The target is a 4'-phosphopantetheinyl transferase family protein from Verminephrobacter aporrectodeae: MRPDAERVAWHAQDAGAMPLEGFGAPLHDGEVRIVCAPVASAATLPSAWLDAGEQQRWHAYRFAADRQRHHAAHALKRWVIGAVLGASPQRLAFAADARGKPRLVDAALHFNLSHSGAWVSLALRRDAEVGVDVEQAREPAIPLPWPAIRHPEEPDLTDSASFLKAWTLKEAVSKCCGQGLALDFSRLRLEQTQRSIDCYDDARRHWHAWHARLDASTHLALASDVAWRCLRWWRLSPAGEPRWAECQTVCAAPR

The starting design is an 86-residue minibinder: MRTELERLIKEYLEFFRQLIKEIIKLARELAEVEKDKDDGDDDDDDDDDEIGELRDQLHRYIKMFARFIRSFIRELKDFADRRRRR

Predicted structure:
């Protein structure tokens, strides 16, 4: 554990509101919040929070692991958004927009959800779009498909870690703008400095991005179409350990 | 001219072949793990973890395949545009 890291206890089954501090606190102006949880930890959250459609999809999964990930992802989403909005998790309503991106029906809060392997990640922002992508990956057995994602002006890197970083970043951009597979990754240009990651397309659209490793095999990326003042990254403790969540605060690069 | 187009097509087809081969391999591995699970015993956590990993990897490769097709179509359009400008 790093010195000076912010840490709070979490209580998945409390009937009351989350504490005002922590990953459920109200969002600050210009804040991006990311909440990452191990699937096993988020799966301890109440399944009763899921709505009828989410429960129906849960029952459609054949295997327990798929059901667990589905439960973990949607329970975490409802818990954190409910806390931020001061609303019951089960009362939140979601609907897809015209491009299929999930939205809150009755609230002005932008969010995005991703899960891969043993991780669930939720990103929140009040005043701009966000996209988040998490990728837990084995070492690939095939050549890396760089032509599918590399922009001609990007560095000619060849290693798998560089590929997964670029992939995860561009997936986060696609989720931020909601274009999905219609977005041509090879026409997105990543510009990385020691202070910032920026992404541009051929139409001069601009996204601000961020990347981190959750562990040796797992990449996490965030994208937003508006610069942020700070990014607060929360990680929930593993299942079977004392329940805590740790936060790292990452300020945007100076302009 | 014909050689440039044939080389481009050959390079993309070889990668398509390898990616499809890996997708099929993962789908077969997933089917084999699912058969073992159908013995009616749900207390083997290793099988559940393997199913999750295989599905994640399969979904990732399917996304890569879709985006690679998009890149290929763009390359063909770029090639055709260069011919018209000549």
């Amino acid at each position: 554990m790093r010195p000076d890291a912010e840490r709070v206890a979490w209580h998945a089954q409390d009937a009351g509101a989350m504490p005002l501090e922590g990953f459920g606190a109200p969002l600050h102006d210009g804040e991006v919040r990311i909440v990452c949880a191990p699937v096993a930890s988020a799966a301890t959250l109440p399944s009763a929070w899921l709505d009828a459609g989410e429960q129906q999809r849960w029952h459609a999964y054949r295997f327990a692991a798929d059901r667990q990930r589905h439960h973990a992802a949607h329970a975490l989403k409802r818990w954190v958004i409910g806390a931020v909005l001061g609303a019951s998790p089960q009362r939140l309503a979601f609907a897809a927009d015209a491009r299929g991106k999930p939205r809150l029906v009755d609230a002005a809060l932008h969010f995005n959800l991703s899960h891969s392997g043993a991780w669930v990640s939720l990103a929140l922002r009040r005043d701009a779009e966000v996209g988040v992508d998490v990728e837990q990956a084995r070492e690939p057995a095939i050549p890396l498909p760089w032509p599918a994602i590399r922009h001609p002006e990007e560095p000619d890197l060849t290693d798998s870690a560089s590929f997964l970083k670029a992939w995860t970043l561009k997936e986060a951009v696609s989720k931020c703008c909601g274009q999905g597979l219609a977005l041509d990754f090879s026409r997105l240009r990543l510009e990385q400095t020691q202070r910032s990651i920026d992404c541009y397309d051929d139409a001069r659209r601009h996204w601000h991005a961020w990347h981190a490793r959750l562990d040796a095999s797992t990449h996490l990326a965030l994208a937003s179409d508006v610069a942020w003042r700070c990014l607060r990254w929360w990680r929930l403790s593993p299942a079977g350990e004392p329940r805590w969540a740790e936060c790292q605060t990452v300020c945007a690069a100076p302009r | 001219m014909r050689t440039e187009l044939e080389r481009l097509i050959k390079e993309y087809l070889e990668f398509f072949r390898q990616l499809i081969k890996e997708i099929i391999k993962l789908a077969r591995e997933l089917a084999e793990v699912e058969k073992d699970k159908d013995d009616g015993d749900d207390d083997d956590d290793d099988d559940d973890d393997e199913i999750g990993e295989l599905r994640d990897q399969l979904h990732r490769y399917i996304k890569m395949f879709a985006r690679f097709i998009r890149s290929f179509i763009r390359e063909l359009k770029d090639f055709a545009d260069r011919r018209r400008r000549r």

The binder lays two helices against a site that includes the target's proline-rich loop around Pro145, the nearby helical residues Phe163 and Trp167, a loop from Gly180 to Arg187, and a patch around Phe63. Nothing here has been made or tested, so structures and outcomes alike are computed. Each step swaps binder residues in the current lead, initially the starting design.

## Step 1: Met64 and Ser71

Is M64R+S71P predicted to be the better binder?

Result: No, predicted far worse. The variant cannot be placed reliably on the target. In the lead, Met64 nestles against the target's Pro145, Phe163 and Trp167, a greasy setting for a charged arginine. Proline at 71 may also disrupt the binder's second helix.

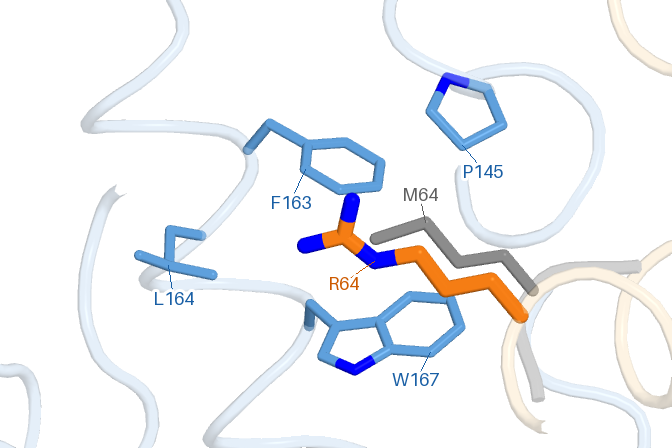
M64R beside target Pro145, Phe163 and Trp167, with the old side chain gray, the new one orange and target residues blue. Here and below, any dashes link polar atoms that lie close in one sampled model; a bond that most other predictions lack is treated as absent in the text.

## Step 2: Lys63 and Ser71

Should K63W+S71M bind worse than the current lead?

Result: Yes, predicted worse. Again the binding position is uncertain. Lys63 lies against the target's Trp167, and Ser71 hydrogen-bonds to the backbone of target Pro147. Both replacements are bulkier, and methionine lacks serine's hydroxyl, so either could be responsible.

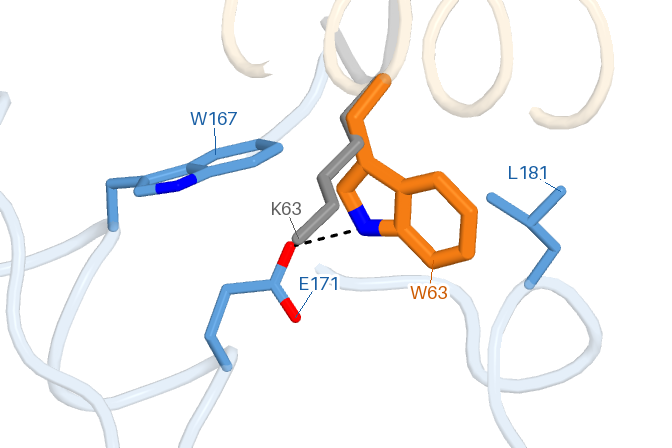
K63W near target Trp167, Glu171 and Leu181.

## Step 3: Gln57 and Arg60

Would Q57R+R60G bind better or worse?

Result: Worse, by prediction. Glycine gives up Arg60's salt bridge to the target's Glu135 and its hydrogen bond to the Gln136 backbone. Meanwhile, Arg57 puts positive charge beside the target's Arg138. New salt bridges from binder Asp56 and Lys63 apparently fail to compensate.

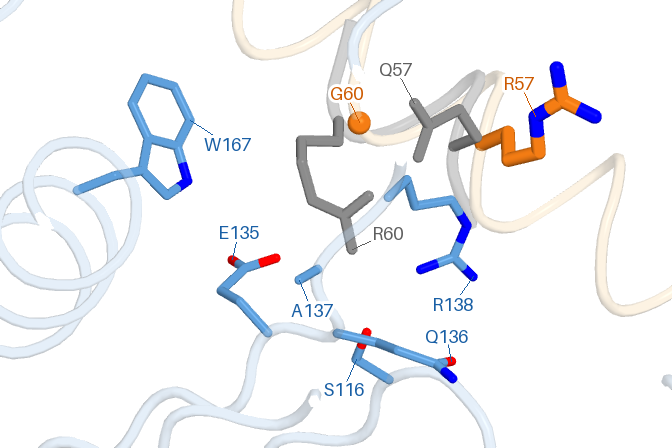
Q57R+R60G with target Glu135, Gln136, Ala137 and Arg138.

## Step 4: Arg67 and Arg74

Does the prediction favor R67L+R74M?

Result: No, it comes out far worse. No dependable binding arrangement emerges. In the lead, Arg67 rests against the target's Trp167, Leu181 and Phe185, pairs with Glu171, and hydrogen-bonds to the Gly180 and Leu183 backbone. Arg74 pairs with target Asp184. Nonpolar replacements cannot supply these polar links, which probably explains the drop.

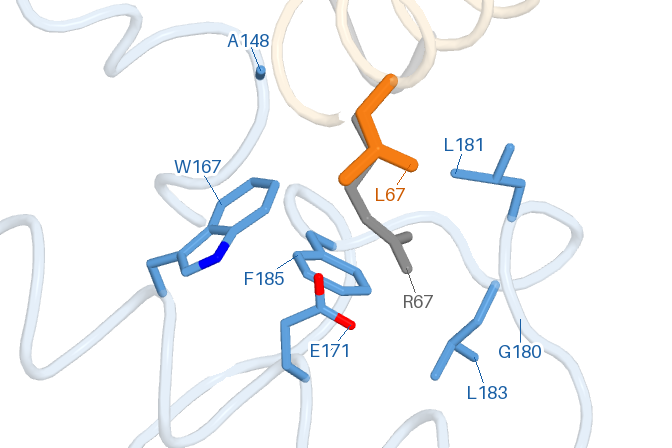
R67L among target Trp167, Glu171, Gly180, Leu181, Leu183 and Phe185.

## Step 5: Asp56 and Lys63

Should we expect D56Y+K63N to weaken binding?

Result: Yes, predicted worse. Tyr56 trades aspartate's hydrogen bond to the target's Gly117 backbone for bonds to Ser116, Glu135 and Gln136. Asn63 stays against target Trp167 and adds a hydrogen bond to Glu171. These look like gains, so the contacts leave the result unexplained.

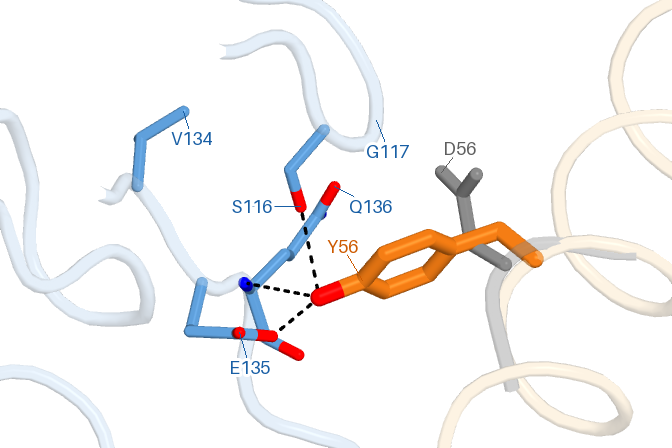
D56Y beside target Ser116, Gly117, Glu135 and Gln136.

## Step 6: Lys37 and Arg67

Which way would K37Y+R67I move binding?

Result: Predicted worse than the current lead. The modelled placement is unreliable. Lys37 sits in a binder loop without a lasting target contact, so suspicion falls on losing Arg67, whose charged tip isoleucine cannot mimic. Neither swap is tried alone, however.

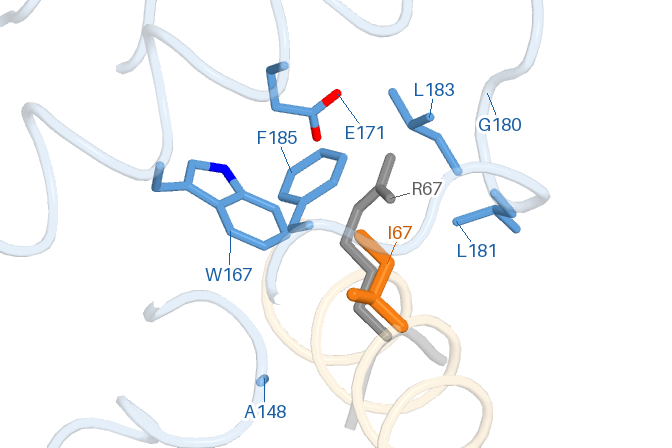
R67I among target Trp167, Glu171, Leu181 and Phe185.

## Step 7: Gln57 and Met64

Is Q57E+M64R predicted to bind better?

Result: No, predicted far worse. The complex is too uncertain to read contacts from. Gln57 only grazes the target's Arg138 in the lead, whereas Met64 occupies a hydrophobic pocket. Arg64 is shared with step 1, suggesting that a charge fits poorly there.

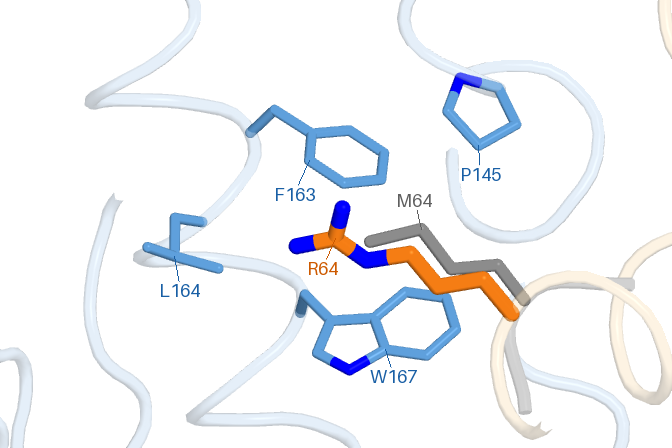
M64R with target Pro145, Phe163, Leu164 and Trp167.

## Step 8: Lys37 and Tyr61

Should K37F+Y61I fall behind the current lead?

Result: Yes, predicted worse. Phe37 finds the target's Phe63, and Ile61 keeps tyrosine's contact with target Ile142. Binder Phe15 loses touch with target Pro143, perhaps reflecting a shift along that loop, but the contacts offer no clear cause.

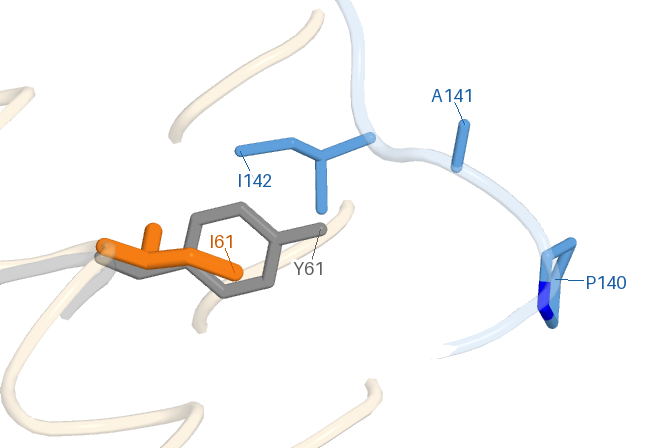
Y61I near target Pro140, Ala141 and Ile142.

## Step 9: Gln57 and Met64

Would Q57E+M64W bind better or worse?

Result: Far better, by prediction, and it becomes the current lead. Trp64 keeps methionine's contacts with the target's Pro145, Phe163 and Trp167 and also reaches Leu164. Glu57 settles against target Arg138 and hydrogen-bonds to its backbone.

Step 7 also carries Glu57, so the gulf between these variants comes from tryptophan versus arginine at 64. A broad aromatic ring plausibly fills this pocket well, although the gain over the starting design belongs to both swaps together.

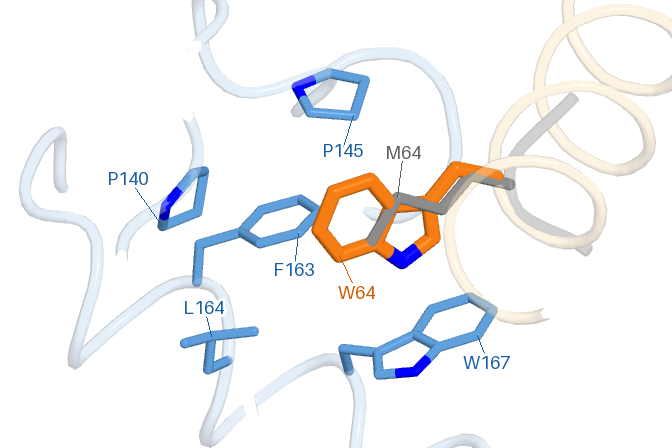
M64W with target Pro140, Pro145, Phe163, Leu164 and Trp167.

## Step 10: Tyr12 and Gln18

Is Y12I+Q18V the better binder in the prediction?

Result: No, far worse. Both swaps shorten side chains on the binder's first helix. Ile12 loses tyrosine's light touch on the target's Pro147, and Val18 keeps Pro143 but loses Ile142. Binder Phe15 also leaves Pro147, suggesting a looser hold on the loop.

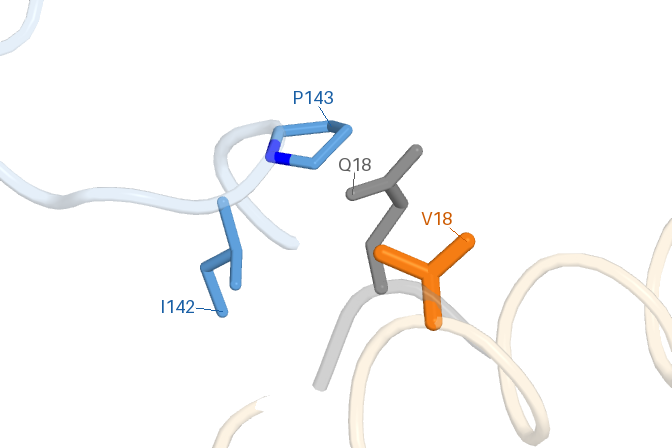
Q18V beside target Ile142 and Pro143.

## Step 11: Phe15 and Leu54

Should F15K+L54E bind worse than the current lead?

Result: Yes, predicted far worse. Phe15 covers the target's Pro143, Leu144, Pro145 and Pro147, while Lys15 holds none of them steadily. Flat rings suit proline surfaces, so this is a likely cost. Position 54 only brushes target Arg138 either way, but binder Glu57 loses its hold on that residue.

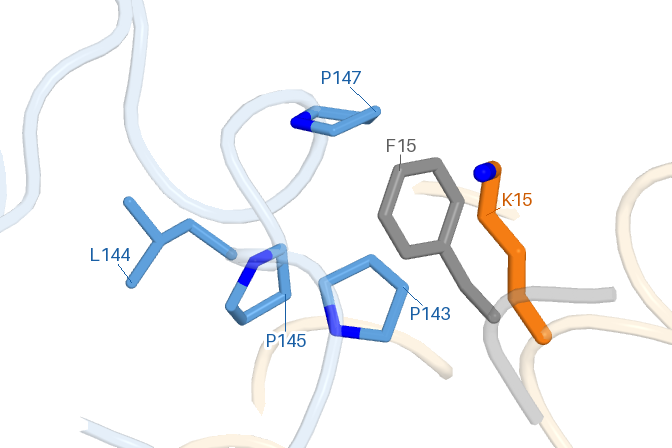
F15K beside target Pro143, Leu144, Pro145 and Pro147.

## Step 12: Asp56 and Tyr61

Would D56W+Y61W help or hurt binding?

Result: It is predicted to be far worse. Trp56 leans on the target's Arg69 and His115 but forfeits the hydrogen bond to Gly117. Trp61 retains target Ile142 but loses tyrosine's bond to the Ala141 backbone. The binder's first helix also sheds contacts with target Ile142 and Pro143, perhaps displaced by the added bulk.

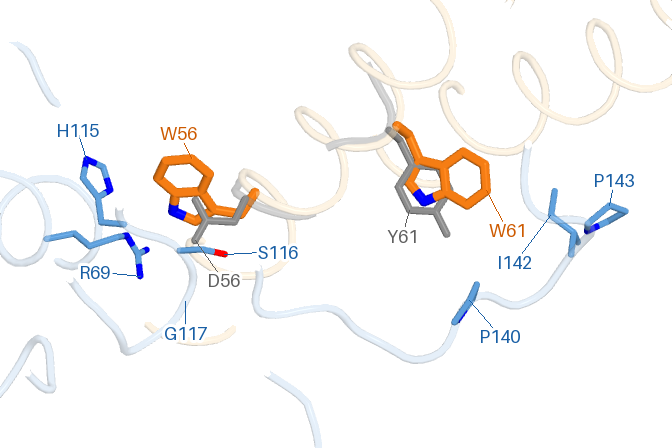
D56W+Y61W with target Arg69, His115, Gly117 and Ile142.

## Step 13: Glu57 and Phe68

Is E57D+F68V predicted to improve on the current lead?

Result: No, predicted comparable, so the lead stays. The shorter Asp57 lets go of the target's Arg138. Val68 only skims target Pro145 and Ala148, where phenylalanine sits firmly and also reaches Pro147. These contacts may be dispensable, or offset as binder Trp64 meets target Ile142 and binder Ser71 meets Ala148.

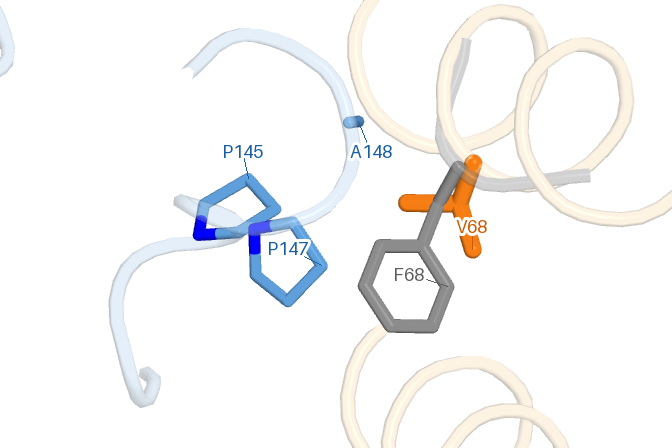
F68V near target Pro145, Pro147 and Ala148.

## Step 14: Asp48 and Gly52

Should we expect D48S+G52M to bind worse?

Result: No, it is predicted to bind better and becomes the current lead. Both original residues hardly meet the target. Ser48 now hydrogen-bonds to the backbone of target Ala64 and Ala65, and Met52 lies against Ala65 and Arg69. Methionine also favors a helix more than glycine does. Together they seem to secure this end of the interface, although binder Leu19, Glu22 and Tyr61 lose contact with target Ile142.

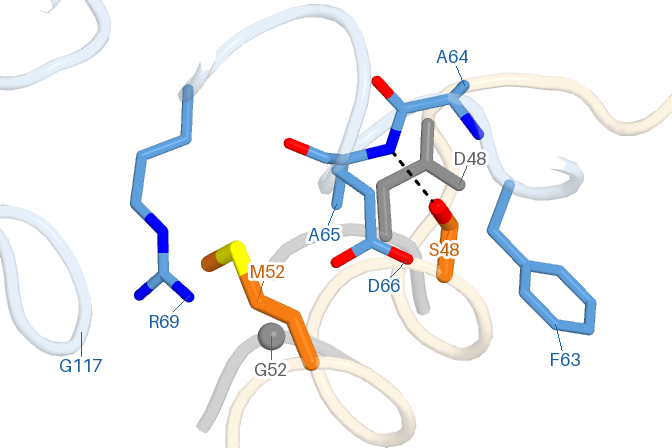
D48S+G52M beside target Ala64, Ala65 and Arg69.

## Step 15: Phe15 and Ala66

Would F15H+A66I bind better or worse?

Result: Neither; it is predicted about the same, and the lead stays. His15 keeps a ring against the target's Pro143 and Pro147 and hydrogen-bonds to the Leu144 backbone, though it loses Pro145. Ile66 touches target Leu181, as alanine does. Set beside step 11, this suggests that a flat ring matters at 15.

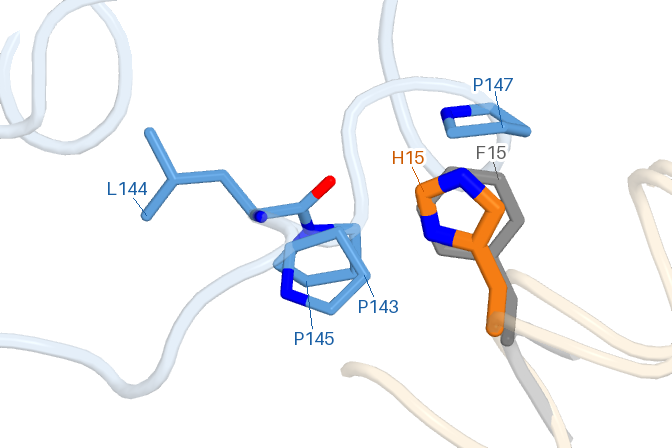
F15H beside target Pro143, Leu144, Pro145 and Pro147.

## What this target wants

The best design carries D48S+G52M+Q57E+M64W and is predicted to bind far better than the start, with a confidently modelled interface: MRTELERLIKEYLEFFRQLIKEIIKLARELAEVEKDKDDGDDDDDDDSDEIMELRDELHRYIKWFARFIRSFIRELKDFADRRRRR

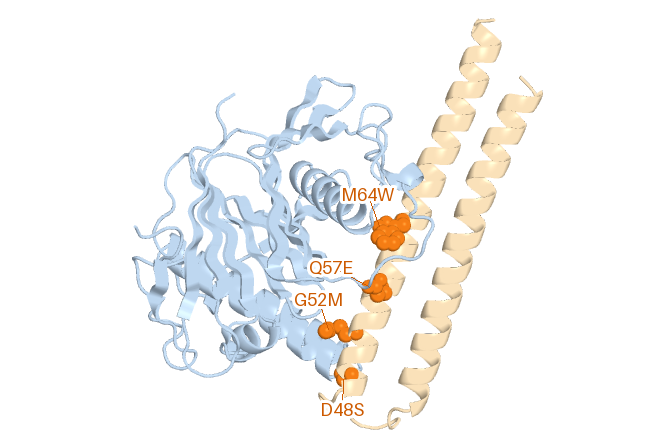
The whole final complex, with the target pale blue, the binder pale orange and side chains that differ from the start as orange spheres.

Swaps always come in pairs here, so advice on individual positions is inference. The predictions favor a large hydrophobic side chain at binder position 64, with tryptophan the best tried, against the target's Pro145, Phe163, Leu164 and Trp167. Along the target's proline-rich loop, they favor a ring at binder position 15 and keeping Tyr12, Gln18 and Tyr61.

Around that core, they favor arginines at binder positions 60, 67 and 74, reaching the target's Glu135, the Gly180 and Leu183 backbone, and Asp184, respectively. Small polar residues suit binder positions 56 and 71, while Ser48 and Met52 together engage the patch around target Ala65. Binder positions 57, 66 and 68 appear more forgiving.

The predictions argue against arginine at 64, lysine at 15, nonpolar replacements for Arg67, and bulky aromatics at 56.